# A nanobody against a bacterial NADPH-dependent FMN reductase-like domain-containing protein

Target sequence: MKRRYSMKLEKFLEEISPLISDKDTLAVNASPREAGNCRKMTALINKDIAGSSAVNLKDFDIKPCLGCLSCVAGHCLQKDDFGKLIKLIQDRRVLIIISPVFFTSIPAQLKALIDRCQVYWTNKLKPVRHCDGYFVLIGEQSKDYLDCASRPVKACFNTLGITHKGSYYILNNEIA

Starting nanobody (VHH) sequence: EVQLVESGGGLVQAGGSLRLSCVASGITVSDYILAWYRQPPGNERDWVATIKEDKLYYADSVKGRFTVSRDNAKNTLYLQMNSLEPEDTATYYCWDLRYYIWGQGTLVTVSS

Computed backbone of the complex, before any changes:
Amino acid sequence: MKRRYSMKLEKFLEEISPLISDKDTLAVNASPREAGNCRKMTALINKDIAGSSAVNLKDFDIKPCLGCLSCVAGHCLQKDDFGKLIKLIQDRRVLIIISPVFFTSIPAQLKALIDRCQVYWTNKLKPVRHCDGYFVLIGEQSKDYLDCASRPVKACFNTLGITHKGSYYILNNEIA
Amino acid sequence: EVQLVESGGGLVQAGGSLRLSCVASGITVSDYILAWYRQPPGNERDWVATIKEDKLYYADSVKGRFTVSRDNAKNTLYLQMNSLEPEDTATYYCWDLRYYIWGQGTLVTVSS
């Protein structure tokens, strides 16, 4: 391989483990799939690193932003699980988002969560304090997907008050 | 621990007035975006009003009749409701945007 865009699983685990161990860590699996390598990575993080817990984004009913601009008045019209997920995140010292590559970027379900953070951006209000954020992208090909896929995630972290500390790209064959 | 506790609900005749209170703990009402919502019987919660950095926002259905205010010394948010109509019958909730926290609600019944 002339150029490597991905990290070996062992090196990733060596780097991430001391950053999230004995911390109140939340892992969010952004894959819509019932099974697969995002679920396996989530299990590796949750099982092998003390203090971790995990949720699957697919289990939250979070509708896409409507673009309605109601957020100017300090509220969102949508009555779903967005607030429940925000409360889970704000109680944590570490957030790690695990995502597959969907069409060179993140899946629509993760983008829907990110877009719903507009209410915080519009109101210049950060609901999370003292939280370090990590992004783990899992894909099939050794291509430079991480820059594109991580940009909306970094913007979401900033909007919520999460300090982005690292982004990682792991190939499927490293996990399976 | 952030908590919001509503009070002041009750039965009132159409055309009457009522003032609701929301006592906050764990946050300072002057520093936060706080809102009133209401849930009419058998319906979903609807936004009523917001106070945001001394700016006030109201749903069209309550403009001119309802006023949001706060008392920073008592850490309390108020909803003054005037010219009440039977359609204003609902459980009224205080809500905080930052922590996404709801109070338990206070029931307002407007009789015709």

## The site

The site on this reductase-like protein comprised a helix and loop at V72 to K79, helical residues F82, G83, K87 and Q90, and another helix and loop spanning V119 to R129. The starting binder met the first stretch with CDR2 and its framework, including a salt bridge from binder D46 to target K79. CDR3 reached all of these stretches, and CDR1 lay against target N123 and L125.

Residues are numbered sequentially along each chain, not by an antibody scheme. Mutations are always in the binder, and the parent is the best design at the time. No binding measurements were involved: every structure and outcome here is a prediction.

## CDR2 and the CDR3 aromatics

The first variant was Y57F/R98N. Binder Y57 had rested on target A73, while R98 lay against target L125 and made a backbone hydrogen bond to Q90. The prediction was a loss in affinity relative to the parent. The variant could not be placed reliably on the target, so contacts could not show which mutation was responsible.

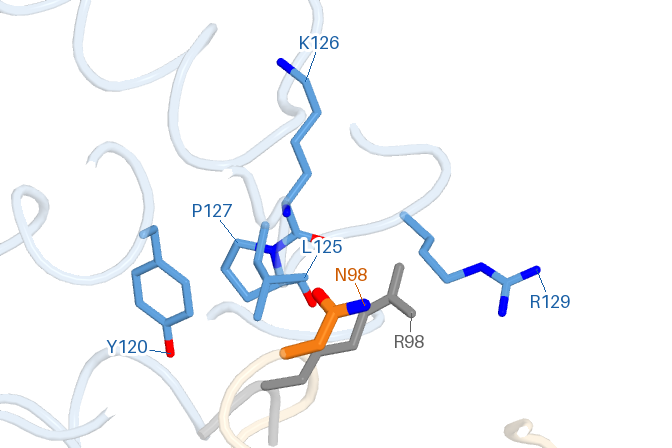
R98N near target Y120, L125, K126, P127 and R129, with the old side chain in gray, the new one in orange and target residues in blue. The close-ups each come from a single predicted structure, whose polar contacts are dashed; only those that persist from model to model count as bonds in the text.

Y57K/Y100K/I101P replaced the tyrosine on target A73, the tyrosine on target F82 and G83, and an isoleucine that grazed target K87. The modelled complex seemed far more loosely bound, and its geometry was uncertain. Lysine may be a poor substitute for rings on these uncharged surfaces, and proline may have distorted CDR3.

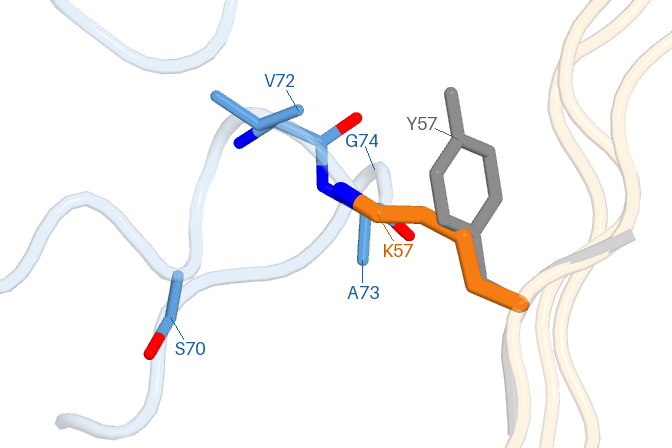
Y57K, overlaid on the parent's pose, with target S70, V72, A73 and G74.

K52M/Y99L changed a lysine that hydrogen-bonded to target N123 and the V72 backbone, and a tyrosine that only brushed target K87 and Q90. The pair was expected to weaken the complex greatly, and no dependable binding mode emerged. Methionine has much of lysine's length but no amino group, so lost hydrogen bonding is a plausible cause.

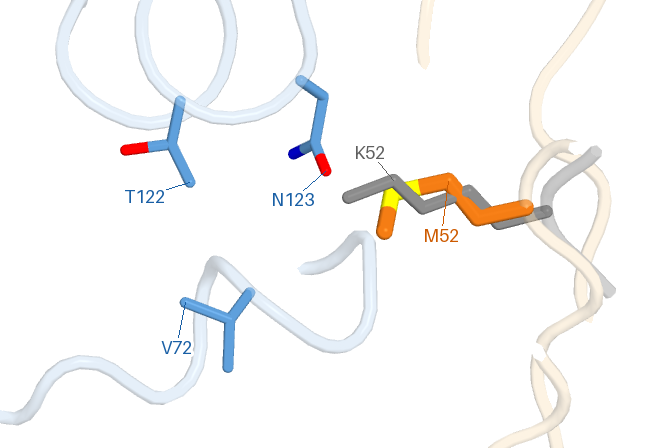
K52M beside target V72, T122 and N123.

Y57T/R98Q/Y99H altered the binder's contact with target A73, together with the CDR3 residues facing target L125, Q90 and K87. The predicted binding verdict was much worse, with no trustworthy placement. Threonine may have been too short to reach target A73, though the CDR3 mutations could matter as much.

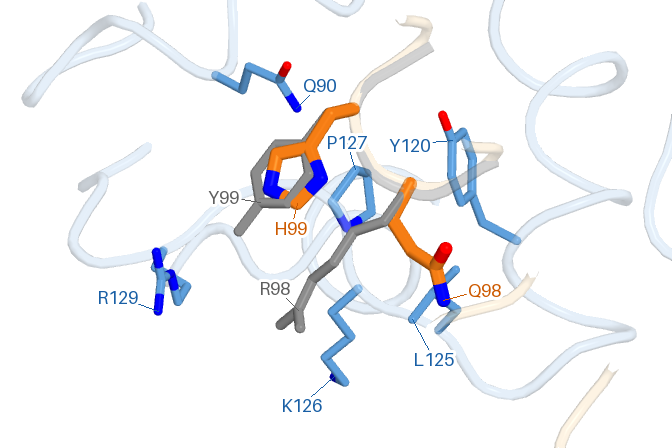
R98Q and Y99H, overlaid on the parent's pose, near target Q90, Y120, L125, P127 and R129.

Y57R/Y99F/Y100D replaced the tyrosines lying on target A73, near Q90, and on F82 and G83, respectively. The binder's computed hold on the target loosened sharply, and its position was unresolved. A likely contributor was aspartate at binder position 100, since a short, charged side chain is costly to bury against a phenyl ring.

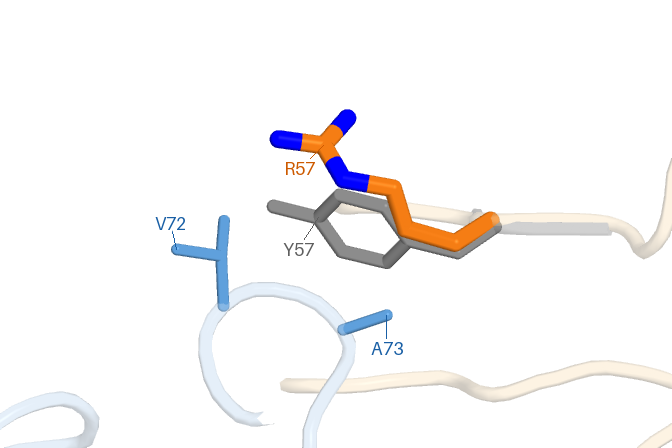
Y57R, overlaid on the parent's pose, with target V72 and A73.

K52L/Y100N exchanged the lysine bonded to target V72 and N123 and the ring covering target F82 and G83. For this variant, binding was expected to be far weaker than the parent's. No reliable structure was obtained, but leucine's side chain cannot donate hydrogen bonds and asparagine offers little nonpolar surface, so both regions may have suffered.

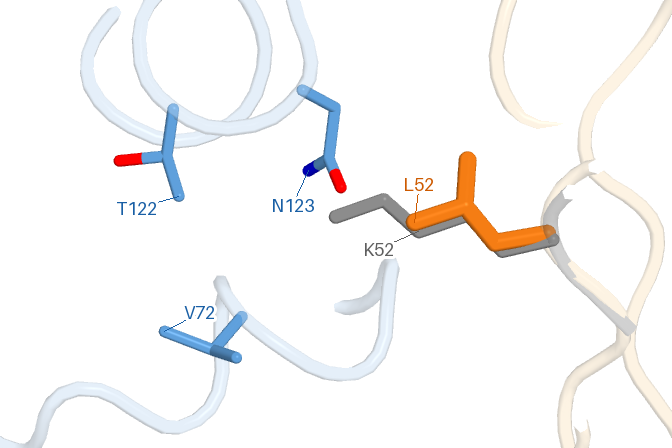
K52L, overlaid on the parent's pose, with target V72, T122 and N123.

## Around target N123 and L125

I33N/L97D/Y99N involved the middle of the interface. Binder I33 had touched target N123 and L125, and Y99 sat at the edge near target Q90. Binder L97 nestled among target G74, V119, Y120, N123 and L125, with a backbone hydrogen bond to Y120. A large loss in affinity was predicted, and the binder found no clear position. Putting a carboxylate into the largely nonpolar space around binder L97 was probably costly.

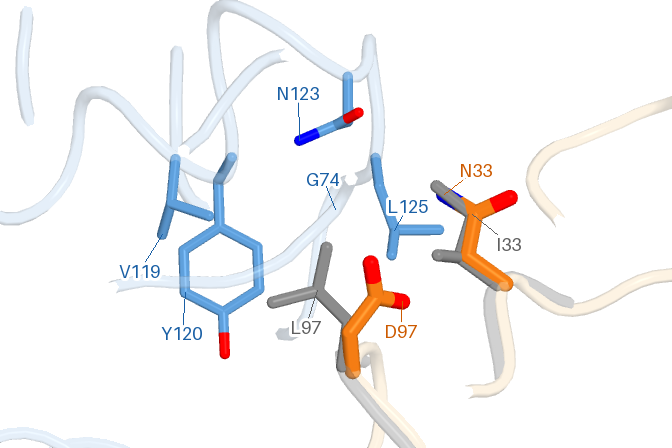
L97D and I33N, overlaid on the parent's pose, among target G74, V119, Y120, N123 and L125.

K52R/Y57F/R98G changed the binder's partners for target V72 and N123, for A73, and for Q90 and L125. The modelled complex seemed much more loosely bound, with no well-defined arrangement. Arginine kept the charge at binder position 52 but may not have matched lysine's geometry, while glycine removed a side chain and may have made CDR3 too flexible.

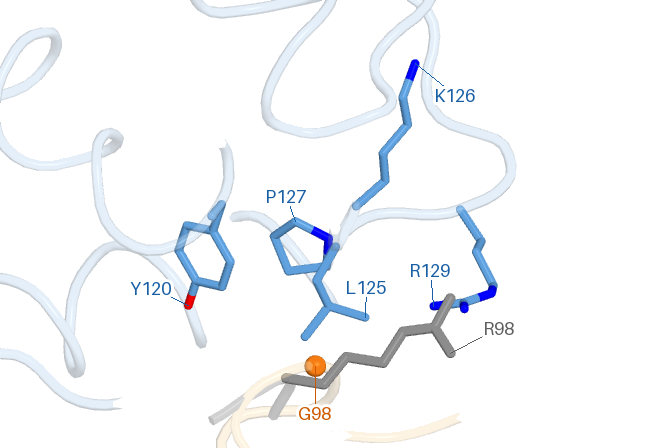
R98G near target Y120, L125, K126, P127 and R129.

I33F/Y99D/Y100L replaced the isoleucine on target N123 and L125, the tyrosine skirting target K87 and Q90, and the tyrosine on target F82 and G83. These mutations were expected to weaken the complex severely. New contacts could not be assigned. Phenylalanine may have crowded binder position 33, and leucine, although hydrophobic, lacks the flat face of the ring it replaced.

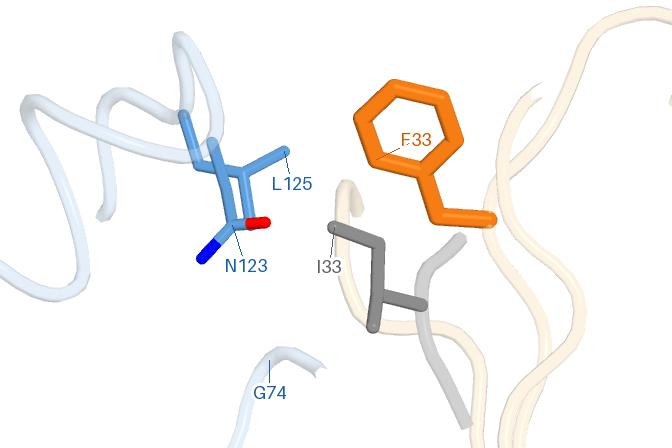
I33F beside target G74, N123 and L125.

I33T/T50A/L97Q altered the aliphatic residues facing target N123 and L125, along with binder T50, which touched target A73 and hydrogen-bonded to its backbone. The computed verdict was that binding worsened greatly, and no convincing pose was found. Alanine cannot supply threonine's hydroxyl, and the other mutations put polar groups where nonpolar ones had fitted. Either effect could account for the result.

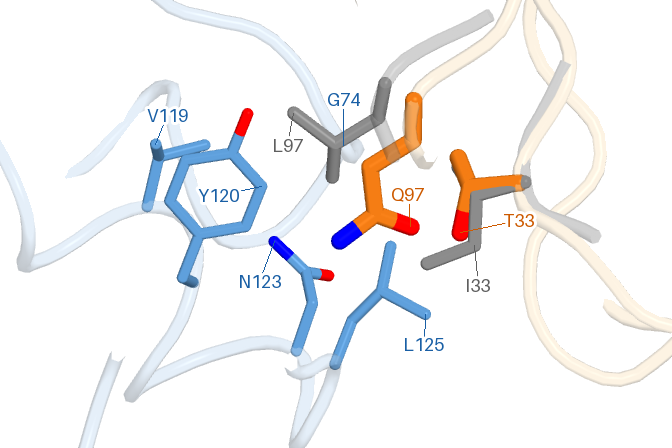
L97Q and I33T, overlaid on the parent's pose, among target G74, V119, Y120, N123 and L125.

## Target A73 and the helix from F82 to Q90

Y57F/Y100W changed the rings resting on target A73 and on target F82 and G83. The predicted hold on the target tightened, and this variant became the parent. Binder F57 still lay on target A73, suggesting that the hydroxyl was dispensable. W100 kept the contacts with target F82 and G83 and also reached Y120. Nearby, binder Y99 settled against target Q90, while R98 lost its backbone hydrogen bond to that residue. The larger indole may have helped by bridging neighbouring parts of the site, though neither mutation was tested alone.

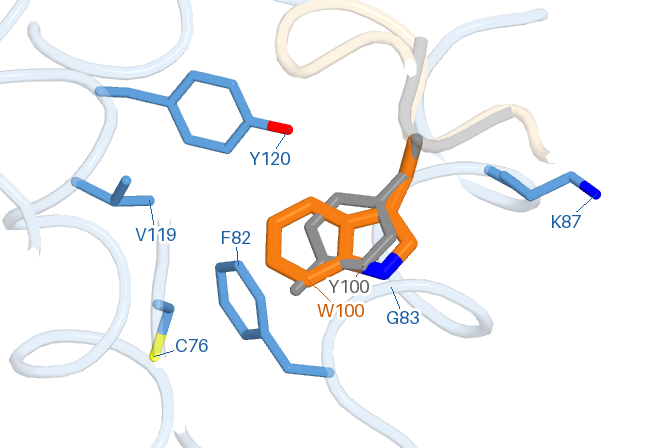
Y100W with target C76, F82, G83, K87, V119 and Y120.

K52E/F57H/Y99R replaced the new parent's lysine bonded to target V72 and N123, its phenylalanine on target A73 and its tyrosine on target Q90. Binding was expected to be much weaker than the parent's, and the model gave no dependable placement. Glutamate cannot donate a hydrogen bond to a backbone carbonyl as lysine can, which may explain part of the loss.

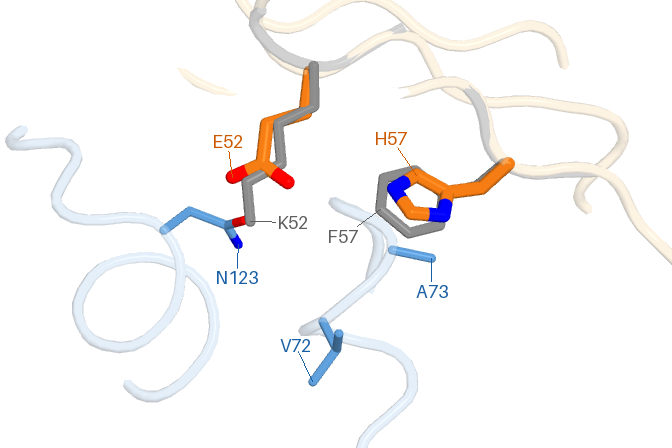
K52E and F57H, overlaid on the parent's pose, with target V72, A73 and N123.

I33V/Y99W shortened a residue that touched target N123 in the parent and enlarged the ring on target Q90. A gain in affinity was predicted, and both mutations were carried forward. Binder V33 now lay against target G74 and L125, whereas W99 made only glancing contact with target K87, Q90 and P127. Valine may have allowed a better nonpolar fit, but the contacts do not clearly explain the gain.

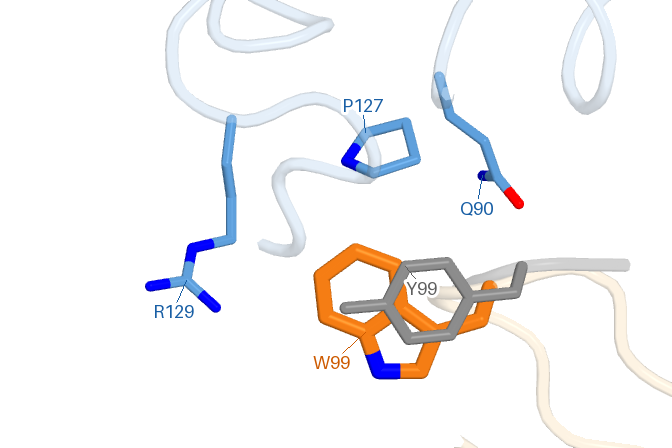
Y99W near target Q90, P127 and R129.

## The periphery and the CDR3 face

Y32R/D54N changed a CDR1 residue and a CDR2 residue, neither in steady contact with the target. The modelled complex seemed about as tightly bound as before, and the parent was retained. Neither new side chain engaged the target consistently, although binder V33 picked up a contact with target N123. These positions probably tolerated change because they lay outside the interface.

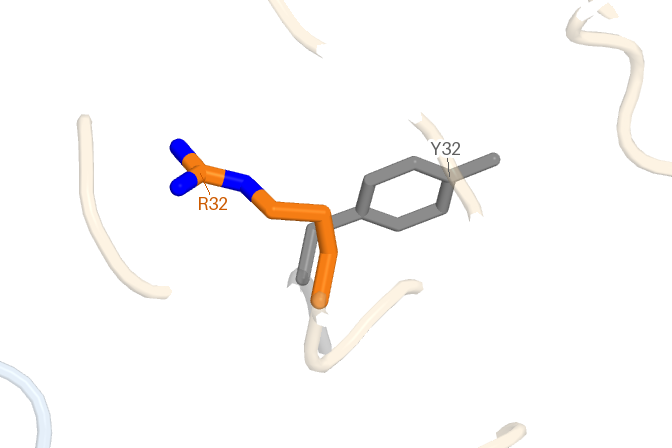
Y32R, with no target residue close enough to be drawn.

R98Y/W99Y/W100Y put tyrosine at consecutive CDR3 positions. In the parent, R98 only skimmed target Q90, Y120 and L125 to P127, and W99 lightly met target K87, Q90 and P127. W100 sat against target F82, G83, K87 and Y120. The combination was expected to weaken the complex greatly.

Binder Y98 lay on target L125 and P127, hydrogen-bonded to R129 and made a backbone hydrogen bond to Q90, which binder Y99 also touched. However, Y100 reached only target F82 and G83. Among other shifts, binder K52 lost its bond to the target V72 backbone and L97 lost contact with target G74. New contacts at the rim apparently did not compensate for losses nearer the centre.

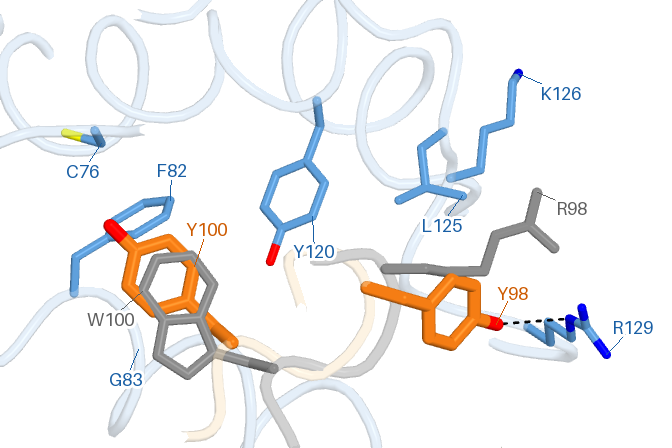
R98Y and W100Y with target F82, G83, Y120, L125 and R129.

Y32R/R98K/I101L changed a tyrosine with no steady contact, the arginine lying loosely along the target's L125 loop, and the isoleucine grazing target K87. The predicted verdict was improved binding, and the variant became the parent. Binder K98 rested against target L125, L101 still only grazed target K87, and R32 made no lasting contact. Lysine's slimmer chain may fit L125 better while preserving the positive charge, but its contribution was not isolated.

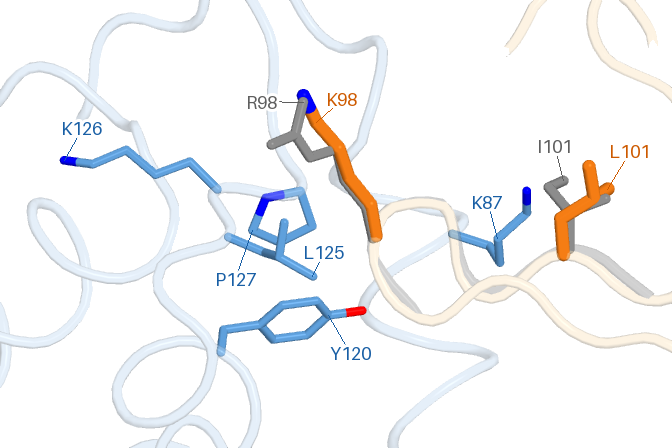
R98K and I101L with target K87, Y120, L125, K126 and P127.

T50I/F57K/L97F replaced the threonine hydrogen-bonded to the target A73 backbone, the ring on that same alanine, and the leucine among target V119, Y120, N123 and L125. The computed hold on the target loosened drastically, leaving no reliable pose. Isoleucine lacks the hydroxyl, lysine brings charge to a nonpolar contact, and phenylalanine may be too bulky for leucine's space. Any of these could have contributed.

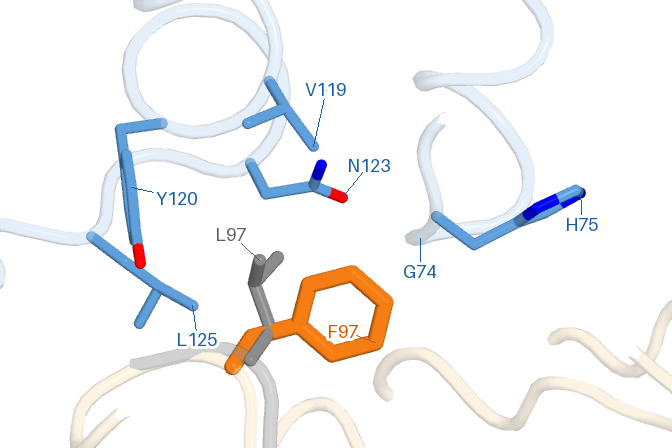
L97F, overlaid on the parent's pose, among target G74, H75, V119, Y120, N123 and L125.

## The whole interface

The best design carried Y32R/I33V/Y57F/R98K/Y99W/Y100W/I101L and was predicted to bind far better than the starting nanobody.

Final sequence: EVQLVESGGGLVQAGGSLRLSCVASGITVSDRVLAWYRQPPGNERDWVATIKEDKLFYADSVKGRFTVSRDNAKNTLYLQMNSLEPEDTATYYCWDLKWWLWGQGTLVTVSS

Its interface was modelled with confidence. In this model, binder W99 lay against target Q90 and R129 and made backbone hydrogen bonds to target K87 and Q90.

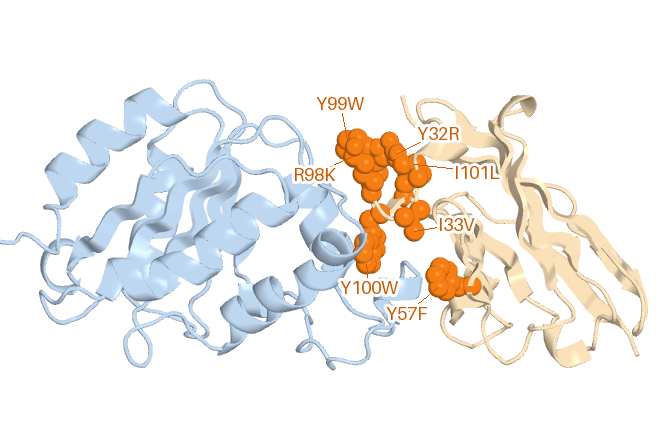
The final complex, with the target in pale blue, the binder in pale orange and the side chains that differ from the start as orange spheres.

## What the target wants from a binder

The predictions favored a closely fitted nonpolar centre. That meant leucine at binder position 97 against target V119, Y120, N123 and L125, a small aliphatic residue such as valine at 33, and tryptophan at 100 across target F82, G83, K87 and Y120. At the CDR3 rim, the best design used lysine at 98 and tryptophan at 99.

In CDR2 they favored keeping T50 and K52 as hydrogen-bond partners for the target backbone at A73 and V72, with phenylalanine or tyrosine at 57 covering target A73. Binder E44, R45 and D46 met target K79, and binder W47 and W95 met target H75, in both the starting and final designs, but these residues were never varied. Binder positions 32 and 54 tolerated the changes tried.

The predictions disfavored variants with polar or bulky aromatic residues at binder positions 33 or 97, any tested replacement of T50 or K52, non-aromatic residues at 57 or 100, or an uncharged residue at 98. They also argued against gaining rim contacts at the expense of central ones. Because every variant combined mutations, these preferences at single positions remain inferences.